Nanobody mutations against a CBS domain-containing protein from Sulfolobaceae

The surface this nanobody covers is a patch made mostly of loops, with two strand residues and one helix residue at its edges. It belongs to a CBS domain-containing protein from Sulfolobaceae, and the sequence shown may be only one domain of it. The structures were all modelled, and each verdict on binding is a prediction drawn from how the modelled interface was scored, not a laboratory measurement. Numbering is sequential along each chain.

Target sequence: MAITSRSLIKRSPVVVKVGTKAIDACKIMYQNNIGSVVIVNEKDYPVGIFTERDVLRAVACGKDLNDKVENLGTFGKLVTVKSNSSIGEIAEKMVKNNIRHIVVVDDEGKLIGVVSIKDIVNEKHVLDFLVRSELNWEGGTD

Starting nanobody: EVQLVESGGGVVQPGGSLRLSCVASRIISNLNLAAWYRQTPGNQRDWLATIMFDDMTSYADSVKGRFTVSRDNAKNTVYLQMNSLRPEDTALYYCRDPVNDYWGQGTLVTVSS

On the target, the covered loops run through Asn41, Lys43 and Tyr45, then Phe75 to Lys82, then Asp106 to Gly109. Val47 and Val105 come from strands, and Lys93 from a helix. The patch is mixed: positive at its lysines, negative at Asp106, Asp107 and Glu108, and nonpolar or flat at its valines, Tyr45 and glycines. In the starting model, the binder's CDR2 made the most contacts. CDR1 added Asn32 and Leu33, CDR3 added Pro98, Val99 and Asp101, and Trp47 joined from the framework. Below, "the parent" is the running best design, which at first is the starting nanobody.

Variant 1. Introducing D54I gave a predicted decline in binding, so the parent stayed as it was. Asp54, in the binder's CDR2, lay against the target's Val79, bonded through its side chain to the backbone of Thr80, and formed a salt bridge with Lys93. The variant's model was too uncertain to show what Ile54 did. The likely cause is that isoleucine, being uncharged and nonpolar, could replace neither the hydrogen bond nor the salt bridge.

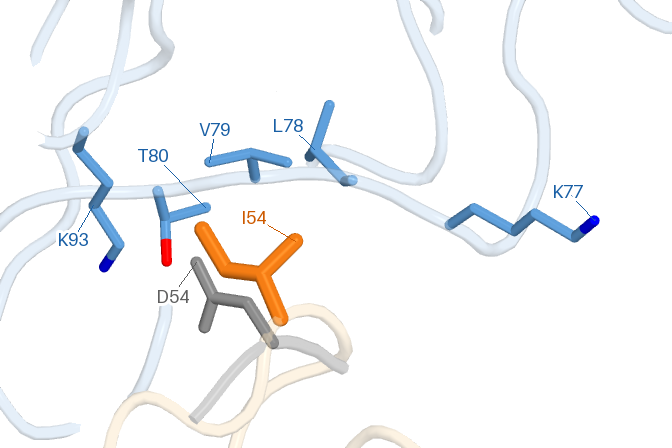
Close-up of D54I laid onto the parent's pose, with the old side chain in gray, the new one in orange, and target residues Lys77, Leu78, Val79, Thr80 and Lys93 in blue. Here and below, any dashes link polar atoms that lie close in one sampled model; the description keeps to bonds found in a majority of the models.

Variant 2. For this binder, V99W was predicted to be binding-neutral, and it was not carried forward. Val99, in CDR3, held Asn41 of the target through a backbone hydrogen bond and rested on Val47. Trp99 kept both contacts and spread onto Gly76, while the binder's Arg96 gained a hydrogen bond to Tyr45. The contacts don't explain why these additions brought no predicted gain.

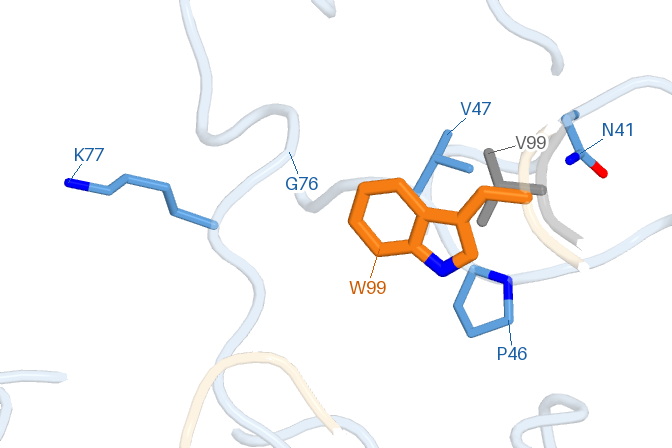
Close-up of V99W beside target residues Asn41, Pro46, Val47, Gly76 and Lys77.

Variant 3. The D54T variant was scored, and the verdict was a predicted detriment, leaving the parent unchanged. This was again the CDR2 aspartate that bonded to Thr80 and paired with Lys93 on the target. No reliable placement emerged for Thr54. Threonine is polar and can form hydrogen bonds, but it has no charge to offer Lys93, which probably accounts for the loss.

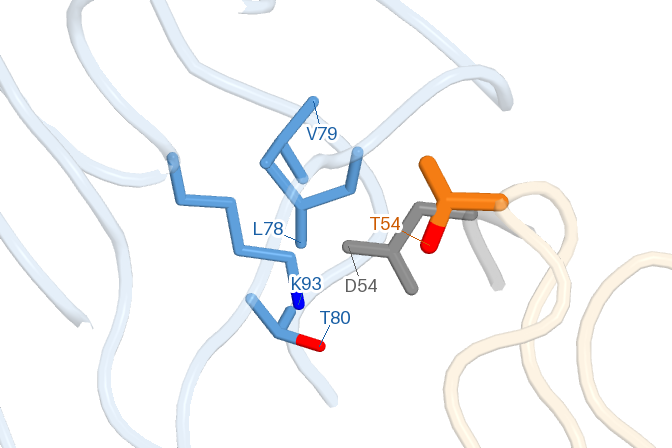
Close-up of D54T laid onto the parent's pose, with target residues Leu78, Val79, Thr80 and Lys93.

Variant 4. Note that M52F was expected to strengthen the complex with the target, and it became part of the parent. Met52, in the middle of CDR2, sat against the target's Val105 and Gly109. Phe52 touched the same two residues, so the contact list alone doesn't explain the gain. One plausible reason is that the aromatic ring covers this nonpolar spot better than methionine's slender chain.

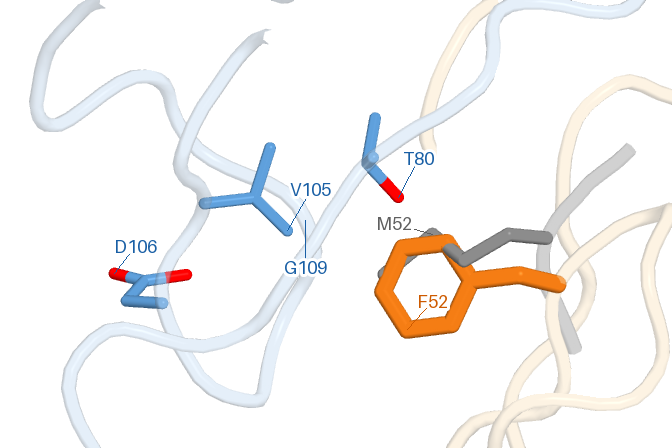
Close-up of M52F against target residues Thr80, Val105, Asp106 and Gly109.

Variant 5. Given T57W, the model expected binding that was greatly diminished, and the mutation was dropped. Thr57, late in CDR2, used its backbone to hydrogen-bond with Lys82 of the target. The new side chain had no dependable position in the model. Tryptophan doesn't remove the backbone group that made this bond, but it is far bulkier than threonine, and crowding may have disturbed the local fit.

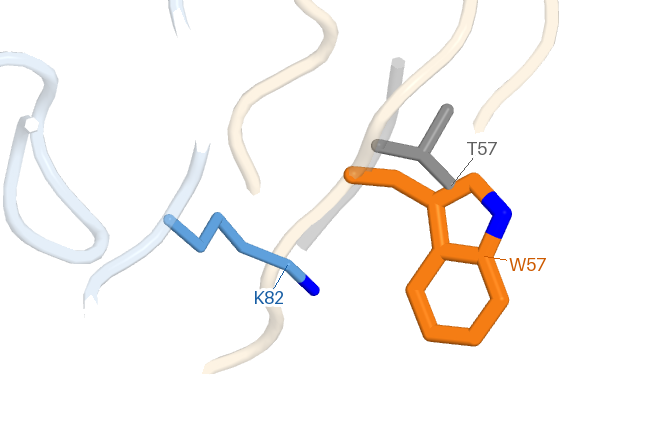
Close-up of T57W near target residue Lys82.

Variant 6. Introducing S58D gave a large predicted decline in binding, and the parent kept its serine. Ser58, at the end of CDR2, lay against the target's Asp107 and hydrogen-bonded to it. The model could not settle where Asp58 belonged. The mutation set a negative charge beside a negative target residue, so repulsion is the probable cause.

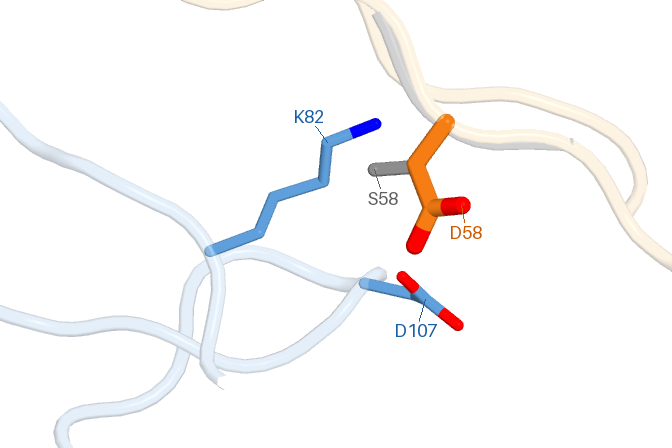
Close-up of S58D laid onto the parent's pose, with target residues Lys82 and Asp107.

Variant 7. For this binder, F52I was predicted to hinder binding severely, and Phe52 remained in the parent. That phenylalanine rested on Val105 and Gly109 of the target. With isoleucine there, the modelled interface could no longer be trusted. Isoleucine is also nonpolar, so greasiness alone does not seem to be enough here; the loss of the larger aromatic ring may be what mattered.

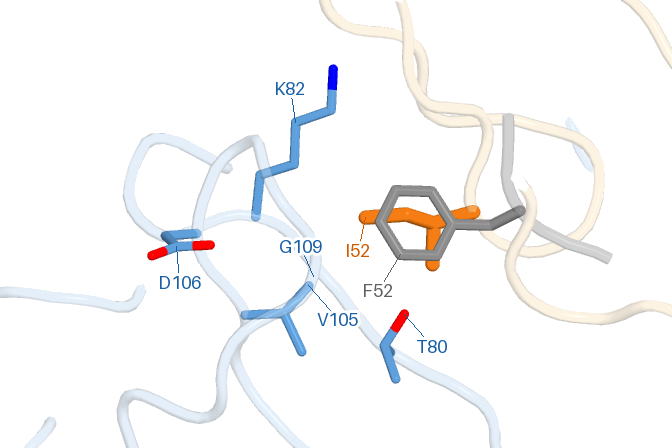
Close-up of F52I with target residues Thr80, Lys82, Val105, Asp106 and Gly109.

Variant 8. The D54T variant was scored again, this time with Phe52 in the parent, and the verdict was strongly detrimental by prediction. The mutation was again left out. In this parent, the contact recorded for Asp54 was its salt bridge with the target's Lys93. Thr54 once more had no clear pose. The missing negative charge remains the simplest explanation, and the predicted penalty was larger than on the starting design.

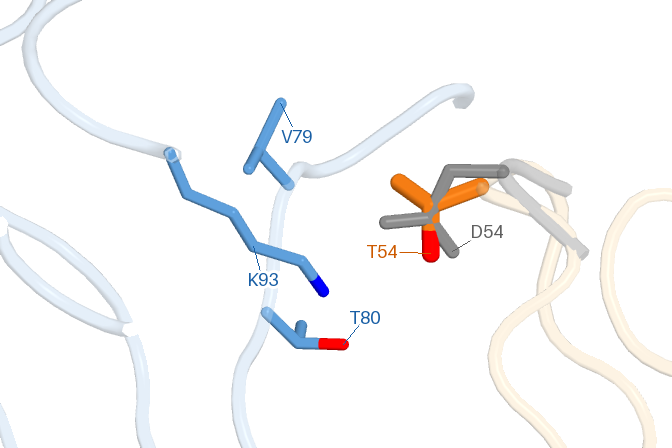
Close-up of D54T laid onto the pose of the parent carrying Phe52, with target residues Val79, Thr80 and Lys93.

Variant 9. Note that F53D was expected to weaken the complex with the target badly, so the parent held on to Phe53. This CDR2 residue lay across the target's Lys77. The model gave no firm position for Asp53. An aspartate might have been thought to attract the lysine, yet any such benefit evidently did not make up for the change. Losing a broad nonpolar side chain is the likely cost.

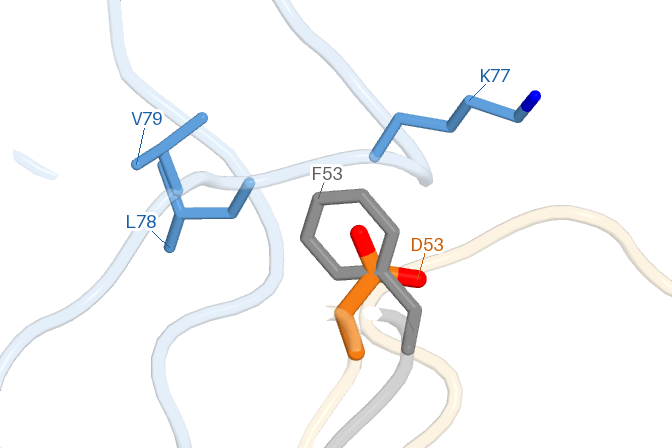
Close-up of F53D with target residues Lys77, Leu78 and Val79.

Variant 10. Given P98L, the model expected improved binding, and the mutation was carried forward. Pro98, in CDR3, had rested on the target's Tyr45. Leu98 kept that contact and added a backbone hydrogen bond to Asn41. Elsewhere on the binder, Thr50 gained contact with Glu108 and a side-chain hydrogen bond to its backbone, and Phe53 reached Gly76, while Ser58 lost its hydrogen bond to Asp107. The added contacts may together have outweighed the lost one.

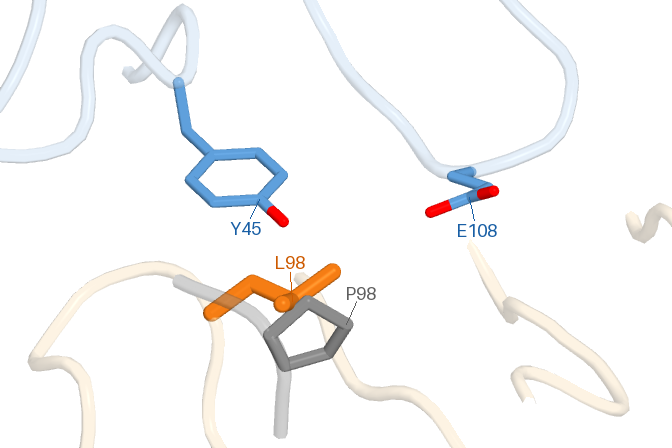
Close-up of P98L with target residues Tyr45 and Glu108.

Variant 11. Introducing N32Y gave a predicted decline in binding, and the parent kept asparagine. Asn32, in CDR1, used its side chain to hydrogen-bond with the backbone of the target's Gly76. Tyr32 lay over Gly76 and Lys77 instead, without that bond. The wider contact apparently did not repay the lost polar one.

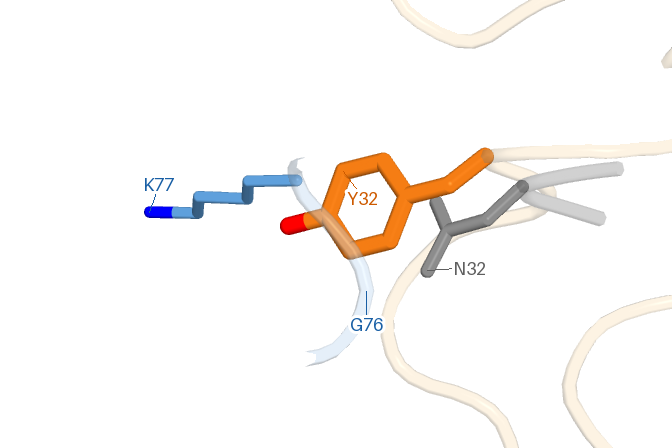
Close-up of N32Y with target residues Gly76 and Lys77.

Variant 12. For this binder, D54S was predicted to hinder binding strongly, and it was not adopted. Asp54 was still paired with Lys93 of the target. Ser54 could not be placed with confidence. Serine is small and polar but uncharged, so the result fits the inference drawn from isoleucine and threonine: this position seems to need its negative charge.

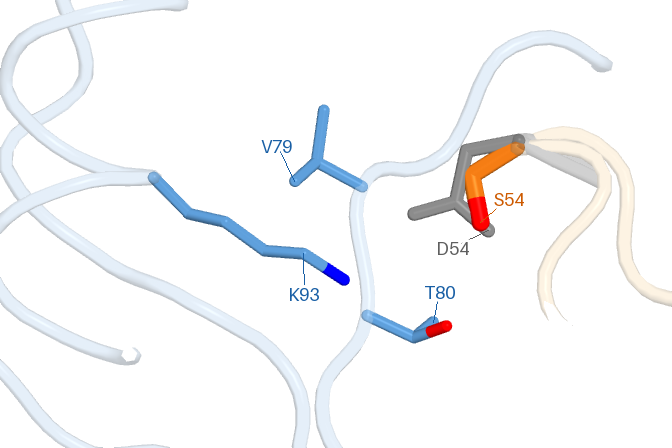
Close-up of D54S laid onto the parent's pose, with target residues Val79, Thr80 and Lys93.

Variant 13. The F52L variant was scored, and the verdict was heavily detrimental by prediction, so Phe52 stayed. It had been resting on the target's Val105 and Gly109, and the model offered no trustworthy view of Leu52. Leucine, like isoleucine, is nonpolar but lacks a ring, which suggests that aromatic character matters at this spot.

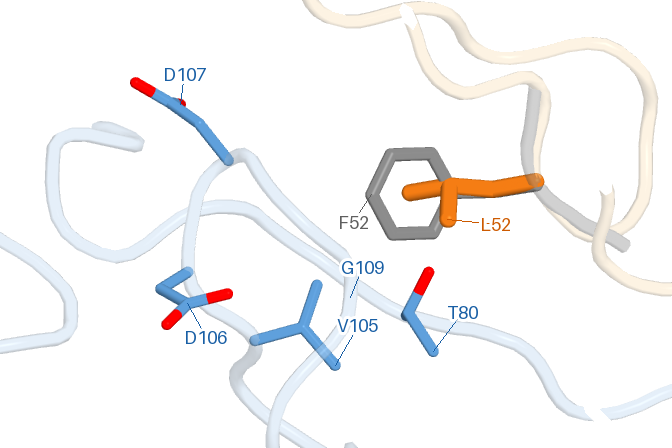
Close-up of F52L laid onto the parent's pose, with target residues Thr80, Val105, Asp106, Asp107 and Gly109.

Variant 14. Note that D101N was expected to weaken the complex with the target, and the parent retained its aspartate. Asp101, in CDR3, touched Lys43 of the target and formed a salt bridge with it. Asn101 kept the touch but, having no charge, lost the salt bridge. The binder's Arg96 also no longer sat close to Lys43, which removed an unfavorable pairing of like charges. That relief seemingly did not offset the lost attraction.

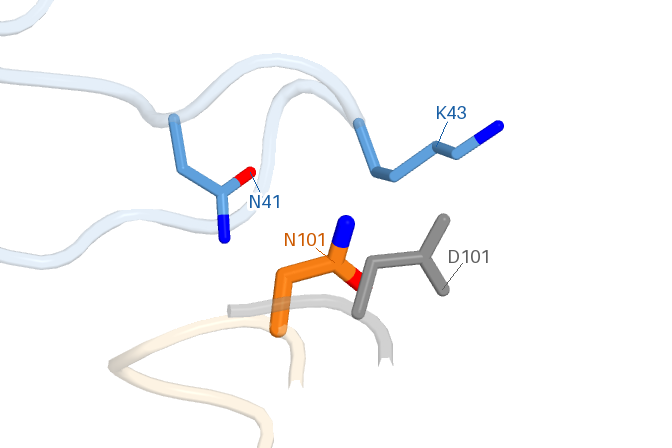
Close-up of D101N with target residues Asn41 and Lys43.

Variant 15. Given L98F, the model expected binding that was sharply diminished, and Leu98 was kept. This CDR3 leucine contacted the target's Tyr45, and its backbone bonded to Asn41. No convincing arrangement was found for Phe98. Both side chains are nonpolar, so the larger, stiffer ring may simply not have suited the space.

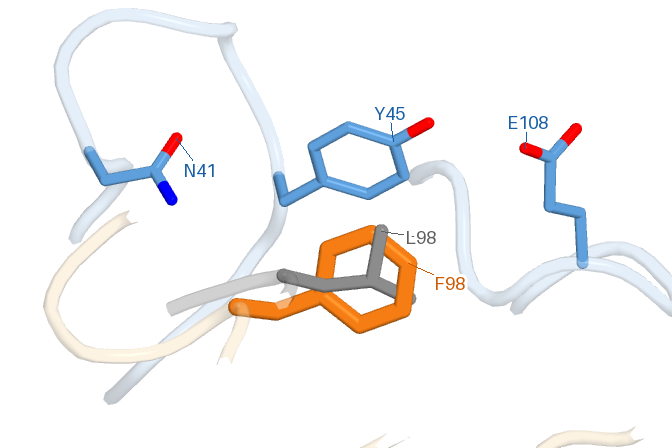
Close-up of L98F with target residues Asn41, Tyr45 and Glu108.

Variant 16. Introducing L33V gave a large predicted improvement in binding, and it was taken into the parent. Leu33, in CDR1, had touched the target's Tyr45, whereas the shorter Val33 made no lasting contact with the target. Around it, the binder's Asn32 now lay against Gly76, and the framework's Tyr37 contacted and hydrogen-bonded to Glu108, while Phe53 let go of Gly76. The smaller side chain may have let its neighbors settle better, but the contacts don't prove it.

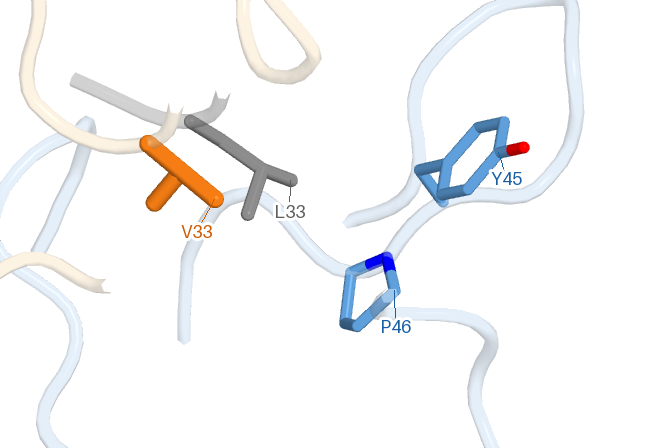
Close-up of L33V with target residues Tyr45 and Pro46.

The overall best was therefore the design carrying M52F, P98L and L33V, predicted to bind far better than the starting nanobody, with a confidently modelled interface.

Final nanobody: EVQLVESGGGVVQPGGSLRLSCVASRIISNLNVAAWYRQTPGNQRDWLATIFFDDMTSYADSVKGRFTVSRDNAKNTVYLQMNSLRPEDTALYYCRDLVNDYWGQGTLVTVSS

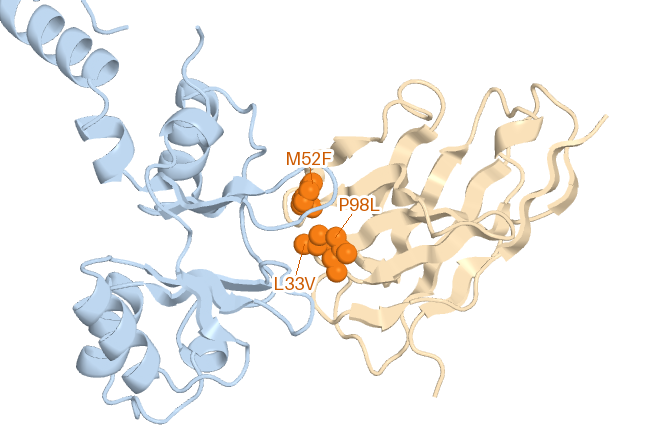
The whole final complex, with the target in pale blue, the binder in pale orange, and the side chains that differ from the start shown as orange spheres.

What this target wants from a binder

The predictions favor a binder that matches the patch's charges and fills its nonpolar spots with side chains of the right shape. CDR2 carries much of the interface. Position 54 should stay aspartate, facing Lys93: isoleucine, serine and threonine all lost out, and all lack the charge. Position 101 likewise favors aspartate, opposite Lys43. Near Asp107, position 58 suits a small polar serine, and a negative charge there should be avoided.

Position 52 favors phenylalanine against Val105 and Gly109; methionine was acceptable, but leucine and isoleucine were not. Position 53 also favors phenylalanine over aspartate, even beside a lysine. At position 98, leucine did better than either proline or phenylalanine, so a nonpolar side chain must also fit. Position 57 favors threonine over bulky tryptophan, and position 32 favors asparagine, which reaches the backbone of Gly76. Position 99 tolerated both valine and tryptophan.

Position 33 is a caution against counting contacts: valine touched the target less than leucine, yet was predicted to be much better. Its benefit may come through neighbors such as Tyr37, though this was not tested separately.